Researcher: The target is the SseB protein N-terminal domain-containing protein from Streptomyces.

Target sequence: MGAFLRGEGDSRALVEAVRGAELLLPLLGEGAVWTADSDDIRWLFAFTGTREMHTFLQQKWEAAEPGELPAELARYARYVAVNGEELLHELLPAWVGRDRVPMGVVVDVSSASRAFLPPVSGIVPDRIALDKQSVTDGEAVAW

Starting minibinder: MKIPKNPRDLALLFAKLQKELERASGEEREEILKELEEIYEVFYYKIYLKNGKKGGNFYFFRII

The two are predicted to dock like this:
């Protein structure tokens, strides 16, 4: 059971909380952010605190084969702190526009309080929202 | 309800249910919340559990 539904299941309250939060983005190599890609959606890993971020990184480090991850992760984690509103409404659109891959955000994935923010209207701007861009077979209105 | 397996259709169903939740009350609201919880579990499995612990499949990459 995700933390998403604990507060009576209002996902808008969860999204608003993320928008107002400071989120840590672990950096990989020369300033790349950590993602998990599928064929359809790229998911960015973000964290509400260093403890949550370090738990994630430790799990990845322990699961990695030798040489698979940058050696610097054995000693420390670099990160950037961003405002959640800025991430969802400024950074994601820039990255999606550059790479042409829809992007969602996962907050605190290693914690029971994890939240998944798919790239849909109400979460990301409409111009990068899947439910506004998958209209080739029909109109986005009239559901 | 059948939960789509691919991430795009899963995200589209999520968006649809969020809109329906805005108008729902009582038992209908509870049913929609159950469906959203199921979708959340599928996201967790597909994004993190399925292949995430082995590493090697989703590094990189690009920033500002």
């Amino acid at each position: 059971m995700g933390a998403f539904l604990r507060g009576e299941g209002d996902s808008r309250a969860l999204v608003e909380a993320v928008r107002g939060a400071e989120l840590l983005l672990p950096l990989l190599g020369e300033g790349a952010v950590w993602t998990a890609d599928s064929d359809d959606i790229r998911w960015l890993f973000a964290f509400t605190g260093t403890r949550e971020m370090h738990t994630f990184l430790q799990q990845k480090w322990e699961a990695a084969e030798p040489g698979e991850l940058p050696a610097e992760l054995a000693r420390y984690a670099r990160y950037v702190a961003v405002n959640g509103e800025e991430l969802l409404h400024e950074l994601l659109p820039a990255w999606v526009g550059r790479d042409r891959v829809p992007m969602g955000v996962v907050v605190d994935v290693s914690s029971a309080s994890r939240a998944f923010l798919p790239p849909v209207s109400g979460i990301v701007p409409d111009r990068i929202a899947l439910d506004k861009q998958s209209v080739t077979d029909g109109e986005a209105v009239a559901w | 309800m059948k939960i789509p397996k691919n991430p795009r259709d899963l995200a589209l169903l999520f968006a649809k249910l969020q809109k329906e939740l805005e108008r729902a009350s009582g038992e209908e609201r509870e049913e929609i919340l159950k469906e959203l919880e199921e979708i959340y579990e599928v996201f967790y499995y597909k994004i993190y559990l399925k292949n995430g612990k082995k590493g090697g499949n989703f590094y990189f990459f690009r920033i500002i």

Modeller: All structures and binding effects here are model predictions, so experiments might show something different.

Researcher: How is binding affected by E22->I/I63->Y in the binder?

Modeller: It isn't, really, in the prediction. Isoleucine cannot keep the first helix's salt bridge to target R12, while tyrosine in the binder's tail leaves target G31 and V33 for W95. The starting design remains the parent, the running best on which each variant is built.

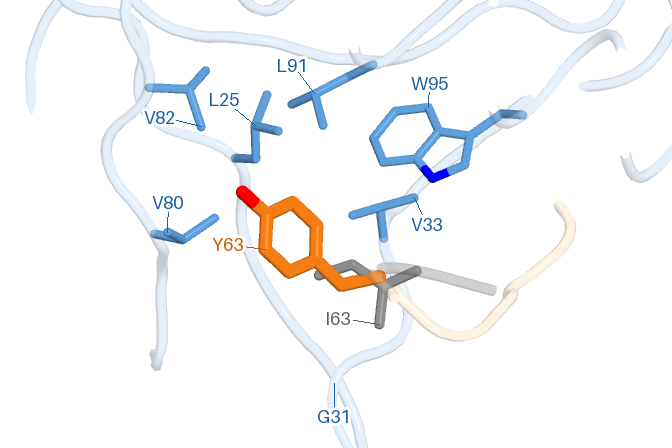
I63->Y near target G31, V33 and W95, with the old side chain gray, the new one orange and target residues blue. Here and below, any dashes link polar atoms that lie close in one sampled model; the text follows the consensus of the predictions, so the two can differ.

Researcher: Would F60->N/I64->F bind any differently from the parent?

Modeller: No, predicted binding is essentially the same. Position 60, on the binder's short strand, only grazes the target with either side chain, and position 64 makes no lasting contact. Binder F61 loses its backbone hydrogen bond with target V33 at no evident net cost.

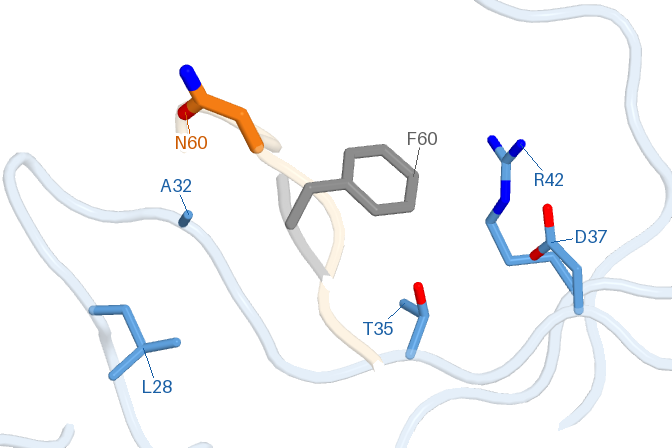
F60->N beside target L28, A32 and T35.

Researcher: For Y40->W/I63->W, which way does binding move?

Modeller: Neither way, as modelled. In the second helix, tryptophan 40 keeps the hydrogen bond to target F116's backbone and reaches target L5 and L14. Tryptophan 63 settles against target L91 and W95. The larger rings bring no net benefit.

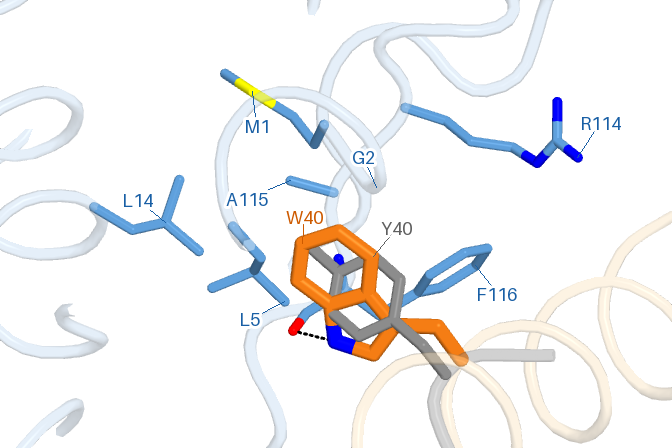
Y40->W among target L5, L14, A115 and F116.

Researcher: What's the likely effect of F58->W/R62->F?

Modeller: No real change is predicted. Binder loop residue 58 switches from target K60 to W34, and the backbone at 62 gains a hydrogen bond to target W95. Binder Y40 and G52 lose hydrogen bonds, so gains and losses may cancel.

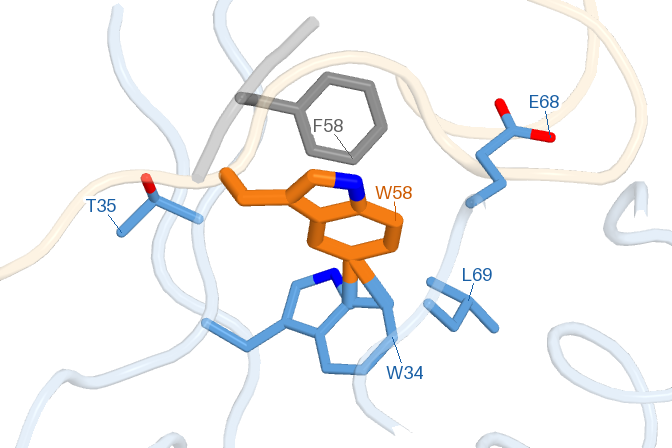
F58->W near target W34, E68 and L69, with the old binder laid onto the new pose.

Researcher: Can I order P7->M/I47->Y/I63->L without worrying about losing binding?

Modeller: No, binding is predicted to drop. In the parent, P7 touches target I41, and I47 rests against target W43 and F116. Tyrosine may be too bulky for that aromatic patch, but the variant has no reliable placement, and any of the substitutions could be responsible.

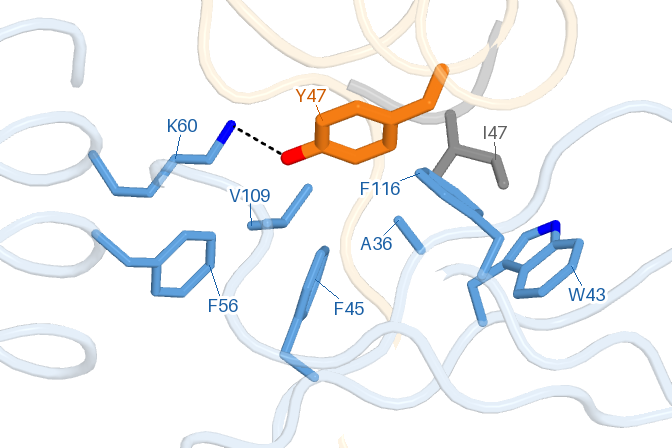
I47->Y beside target W43, F45 and F116.

Researcher: Is Q18->S/Y40->H/I63->Y a better binder than the parent?

Modeller: No, they're predicted to be on par. Serine 18 preserves the hydrogen bond to target S11. Histidine 40 still lies against target A115 and F116 but loses the bond to F116's backbone, suggesting that bond is dispensable. Tyrosine 63 only skims the surface.

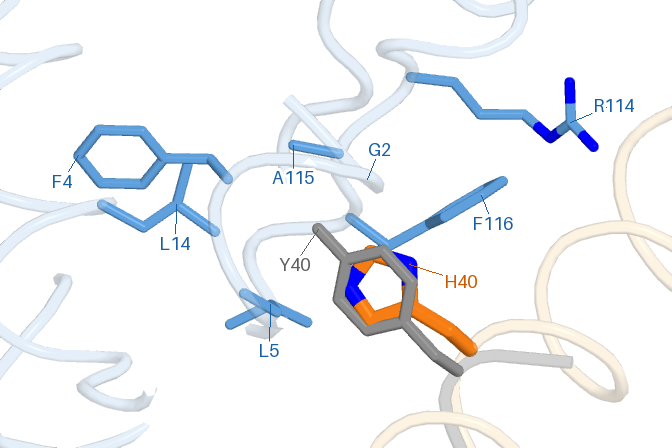
Y40->H near target L5, A115 and F116.

Researcher: How is binding affected by F58->L/F61->G?

Modeller: Hardly at all, by prediction. Glycine 61 gives up the backbone pairing with target V33 and the packing against R42, R98 and D99. Leucine 58 moves to target W34, and binder Y59 picks up target T35 and R42, which may compensate.

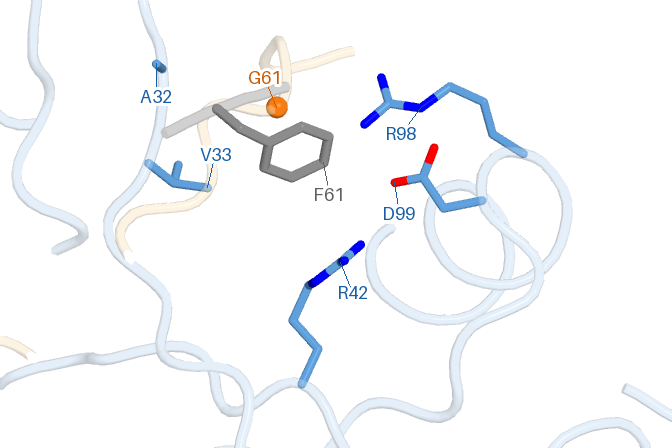
F61->G beside target V33, R42, R98 and D99.

Researcher: Would F14->L/E37->M/I47->W bind any differently?

Modeller: Yes, more weakly in the prediction, with no dependable bound arrangement. The parent's F14 contacts target P118, its E37 target L5, and its I47 target W43 and F116. Another large ring at 47 accompanies a loss, which fits crowding without isolating it.

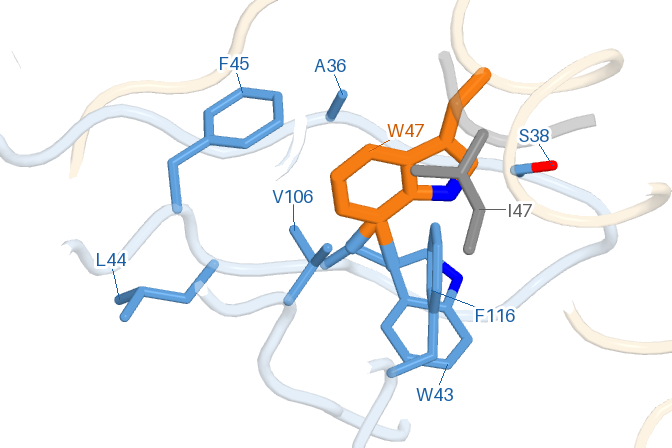
I47->W among target W43, F45 and F116.

Researcher: In which direction does R8->T/Y44->D take binding?

Modeller: Downward: predicted binding deteriorates, and the pose is uncertain. The parent's R8 only brushes the target, whereas its Y44, in the second helix, lies against target R114 and F116. Losing that ring is the likelier cause, since a short, charged aspartate cannot cover the same surface.

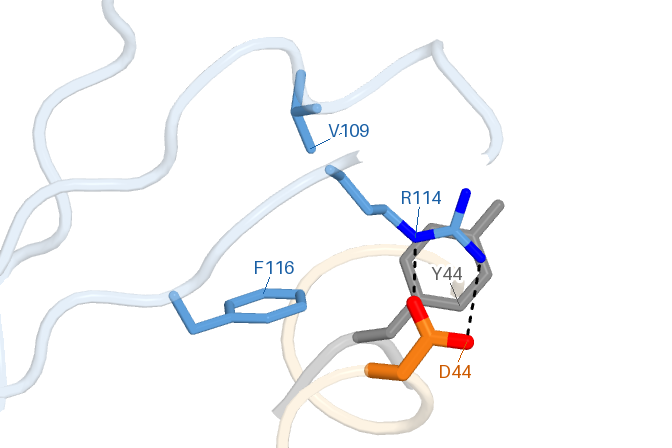
Y44->D near target V109, R114 and F116.

Researcher: What's the likely effect of L36->S/E41->D/R62->Y?

Modeller: Likely no real change in computed binding. All three original residues make little contact. Serine 36 now touches target G9 and tyrosine 62 target E30, while aspartate 41 finds no steady partner.

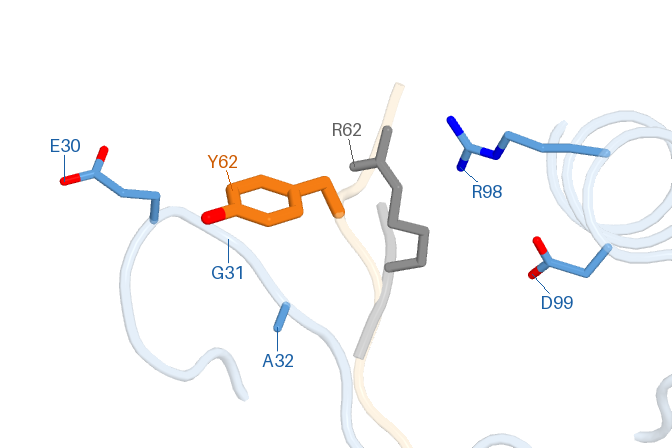
R62->Y beside target E30, G31 and R98.

Researcher: Can I order Y44->Q/I64->E and expect to keep binding?

Modeller: No, a drop is predicted, and the binder cannot be placed with confidence. Its I64 has no stable contact to lose, so suspicion again falls on removing Y44 from target R114 and F116. Glutamine is neutral, suggesting that charge at 44 is not the whole problem.

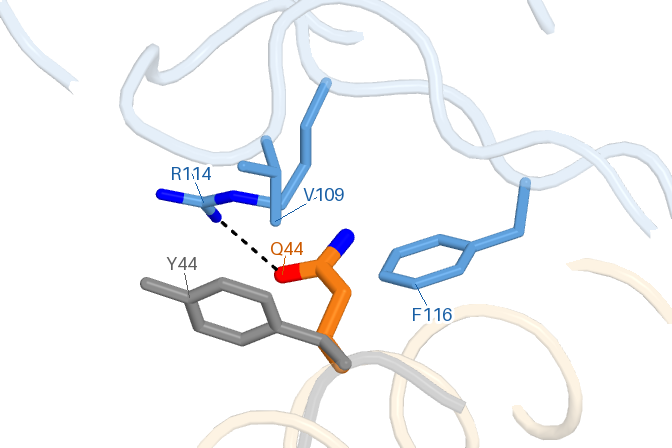
Y44->Q near target V109, R114 and F116.

Researcher: Does F58->H/F61->M make a better binder than the parent?

Modeller: No, they're modelled as comparable. Histidine 58 adds a hydrogen bond to target K60 and contacts with W34 and F45. Flexible methionine 61 keeps the backbone pairing with target V33 and reaches W95 and M103. These contacts don't explain why nothing improves.

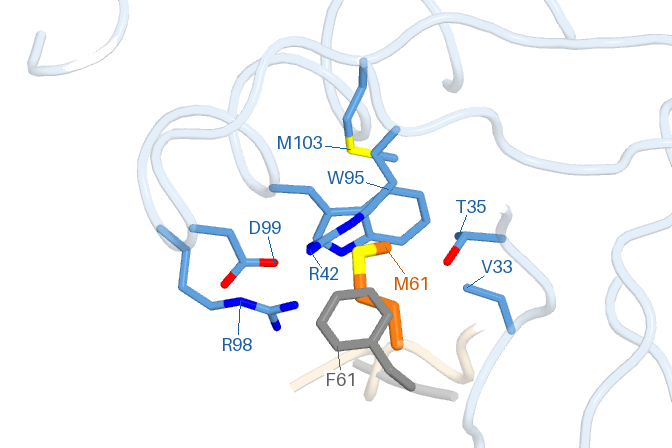
F61->M among target V33, T35, W95 and M103.

Researcher: How does R8->I/G56->R/I63->W affect binding?

Modeller: It makes no real predicted difference. Isoleucine 8 meets target I41 and L130, arginine 56 replaces a backbone hydrogen bond to target E68 with a salt bridge, and tryptophan 63 nestles among target L25, V80, V82, L91 and W95. Even this well-matched chemistry gives no net gain.

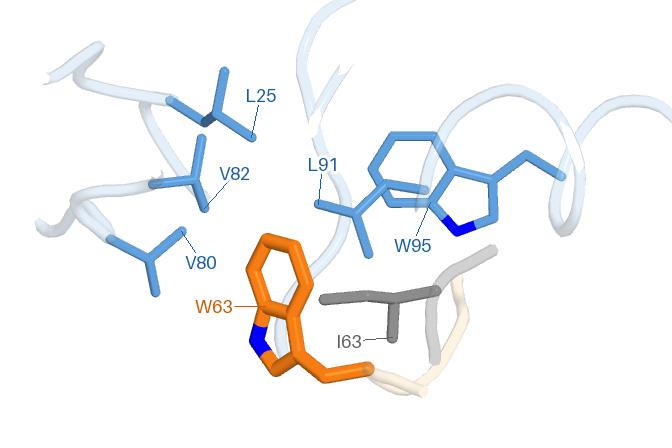
I63->W among target L25, V80, V82, L91 and W95, with the old binder laid onto the new pose.

Researcher: Would F61->T/I64->N bind differently from the parent?

Modeller: No, essentially the same binding is expected. Threonine 61 retains the backbone pairing with target V33 and trades the ring's contacts for one with target W95. Asparagine 64 just grazes target R98.

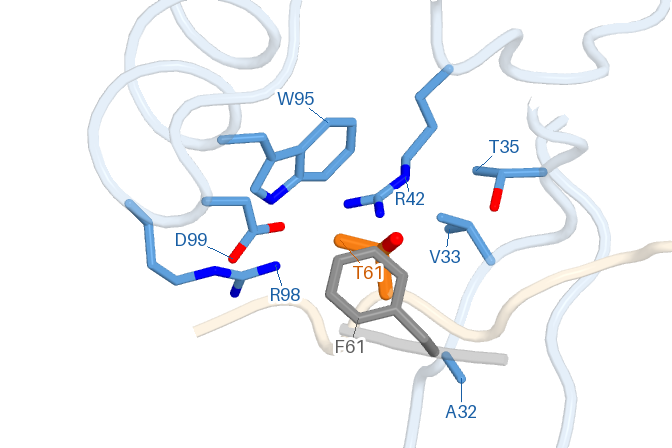
F61->T near target V33, T35 and W95.

Researcher: Which way does binding go with Y44->I/Y59->F?

Modeller: Downward in the prediction, leaving no trustworthy pose. Binder Y59 only lightly touches target W34 and T35, and loses just a hydroxyl. Every replacement of binder Y44 has accompanied a loss, so I infer that its broad ring supplies something even hydrophobic isoleucine lacks.

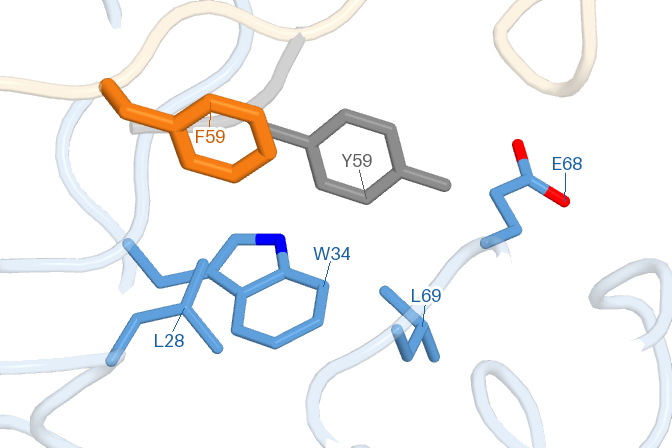
Y59->F near target L28, W34 and L69, with the variant laid onto the parent's pose.

Researcher: What's the likely effect of P7->V/L49->I/Y59->D?

Modeller: A gain in binding is predicted. Valine 7 leaves target I41 for D39 and W43 and forms a backbone hydrogen bond to D39, plausibly because it has the amide hydrogen proline lacks. Aspartate 59 pairs backbones with target T35, despite the like charge of target D37 nearby. Position 49 still makes no steady contact. No substitution can be credited alone, and all three pass into the new parent.

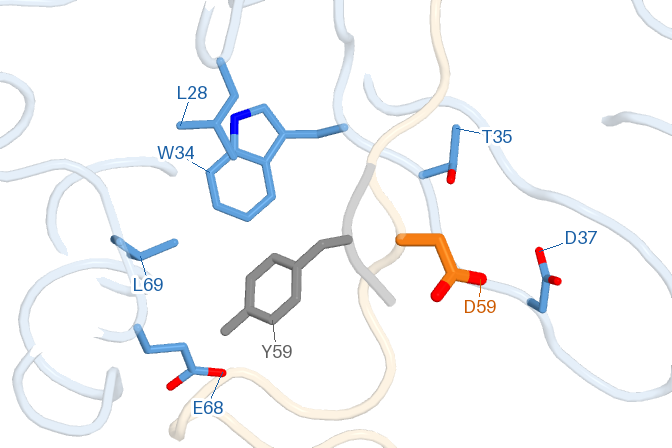
Y59->D beside target W34, T35 and D37.

Researcher: Can I order Y40->S/I64->N on that parent without losing binding?

Modeller: Yes, binding is expected to improve. Serine 40 gives up tyrosine's packing around target F4, L5 and F116, along with its hydrogen bond, and asparagine 64 has no steady partner. Binder E41 gains a salt bridge to target R114, while binder K46 loses one to target D39. The helix may settle differently, but the contacts don't clearly explain the gain. Both substitutions carry forward.

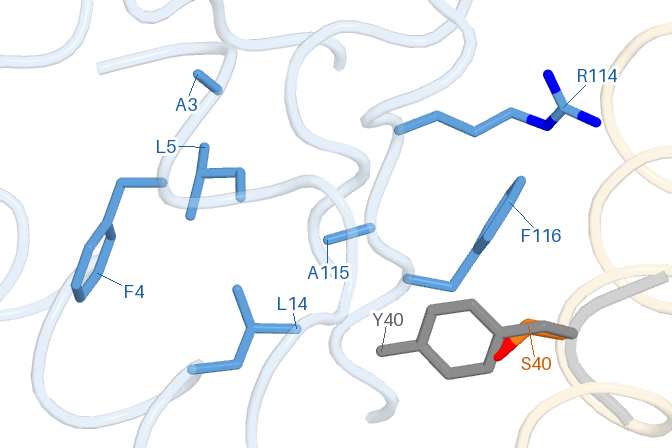
Y40->S near target F4, L5, R114 and F116.

Researcher: Is I47->G/N51->I a better binder than this parent?

Modeller: No, it's predicted to be far poorer, with no reliable placement. Glycine removes the side chain lying against target W43 and F116 and tends to destabilize helices. Isoleucine 51 cannot reproduce asparagine's hydrogen bond to the backbone of target D37. Either could contribute.

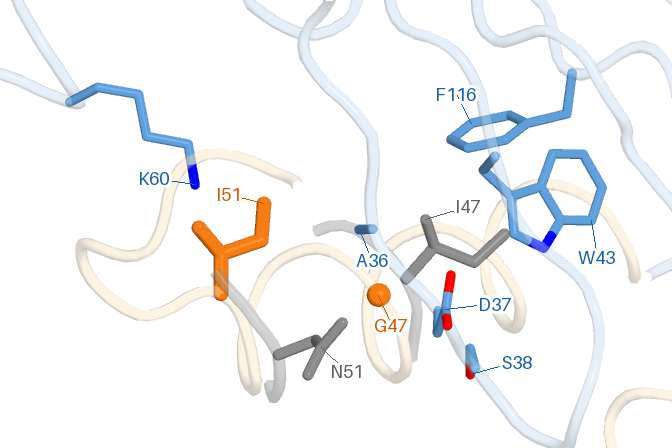
I47->G/N51->I near target D37, W43 and F116, with the variant laid onto the parent's pose.

Researcher: How is binding affected by K46->Q/F61->T?

Modeller: Positively, by a large predicted margin, so both are kept. Where lysine 46 only skims target S38 and D39, glutamine makes a backbone hydrogen bond to S38. The parent's F61 packs against target V33, R42, W95 and R98 without backbone pairing. Threonine, which suits strands, restores the pairing with V33 and hydrogen-bonds to target T35. Binder Y48 also shifts its hydrogen bond from target Q59 to K60. Since F61->T/I64->N is neutral on the starting design, this gain may depend on glutamine 46 or on the inherited substitutions.

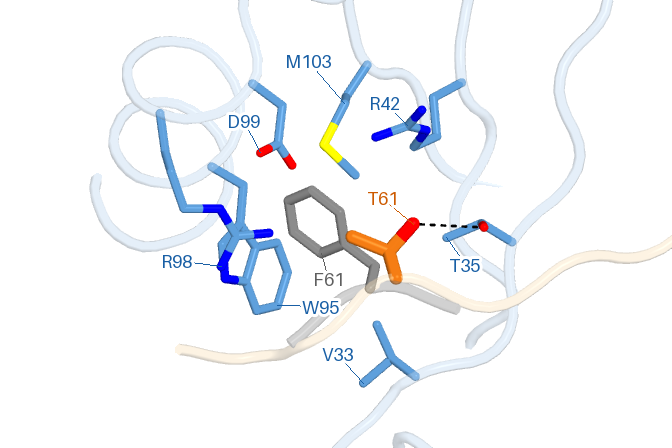
F61->T beside target V33, T35 and R42.

Researcher: Which design is best overall?

Modeller: The one carrying P7->V/Y40->S/K46->Q/L49->I/Y59->D/F61->T/I64->N. It is predicted to bind far better than the start, with a confidently modelled interface.

Final sequence: MKIPKNVRDLALLFAKLQKELERASGEEREEILKELEEISEVFYYQIYIKNGKKGGNFDFTRIN

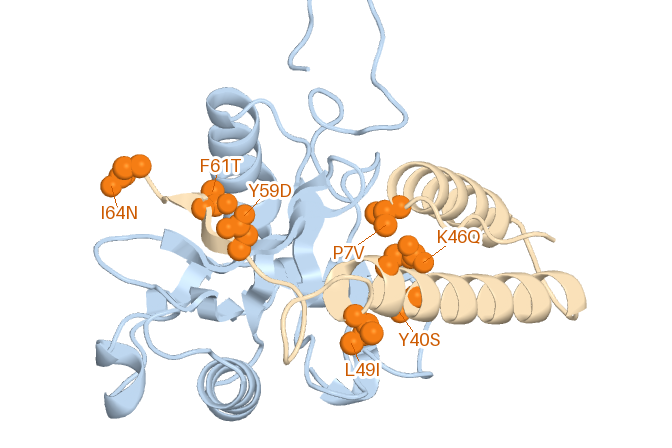
The final complex, with the target pale blue, the binder pale orange and side chains that differ from the start as orange spheres.

Researcher: What does this target want from a binder?

Modeller: The predictions favor a hydrophobic core on the binder's second helix: F43 and I47 against target W43 and F116, Y44 against target V109, R114 and F116, and Y48 against target F45, F56 and K60. On the first helix, nonpolar L12, F14 and A15 cover target L130, P118 and V120.

Around that core, they favor backbone hydrogen bonds: binder V7 and Q46 to target D39 and S38, and binder D59, T61 and I63 along target T35, V33 and G31. A small serine is enough at binder position 40, with neighboring E41 pairing with target R114.

They argue against replacing binder Y44 with smaller residues, or I47 with glycine or a large aromatic, although those substitutions always come with others. Extra aromatic bulk at 40, 58 and 62 to 64 brings no predicted advantage. The favored binder keeps a ring at 44, a medium-sized hydrophobic side chain at 47 and a strand that pairs with the target's backbone.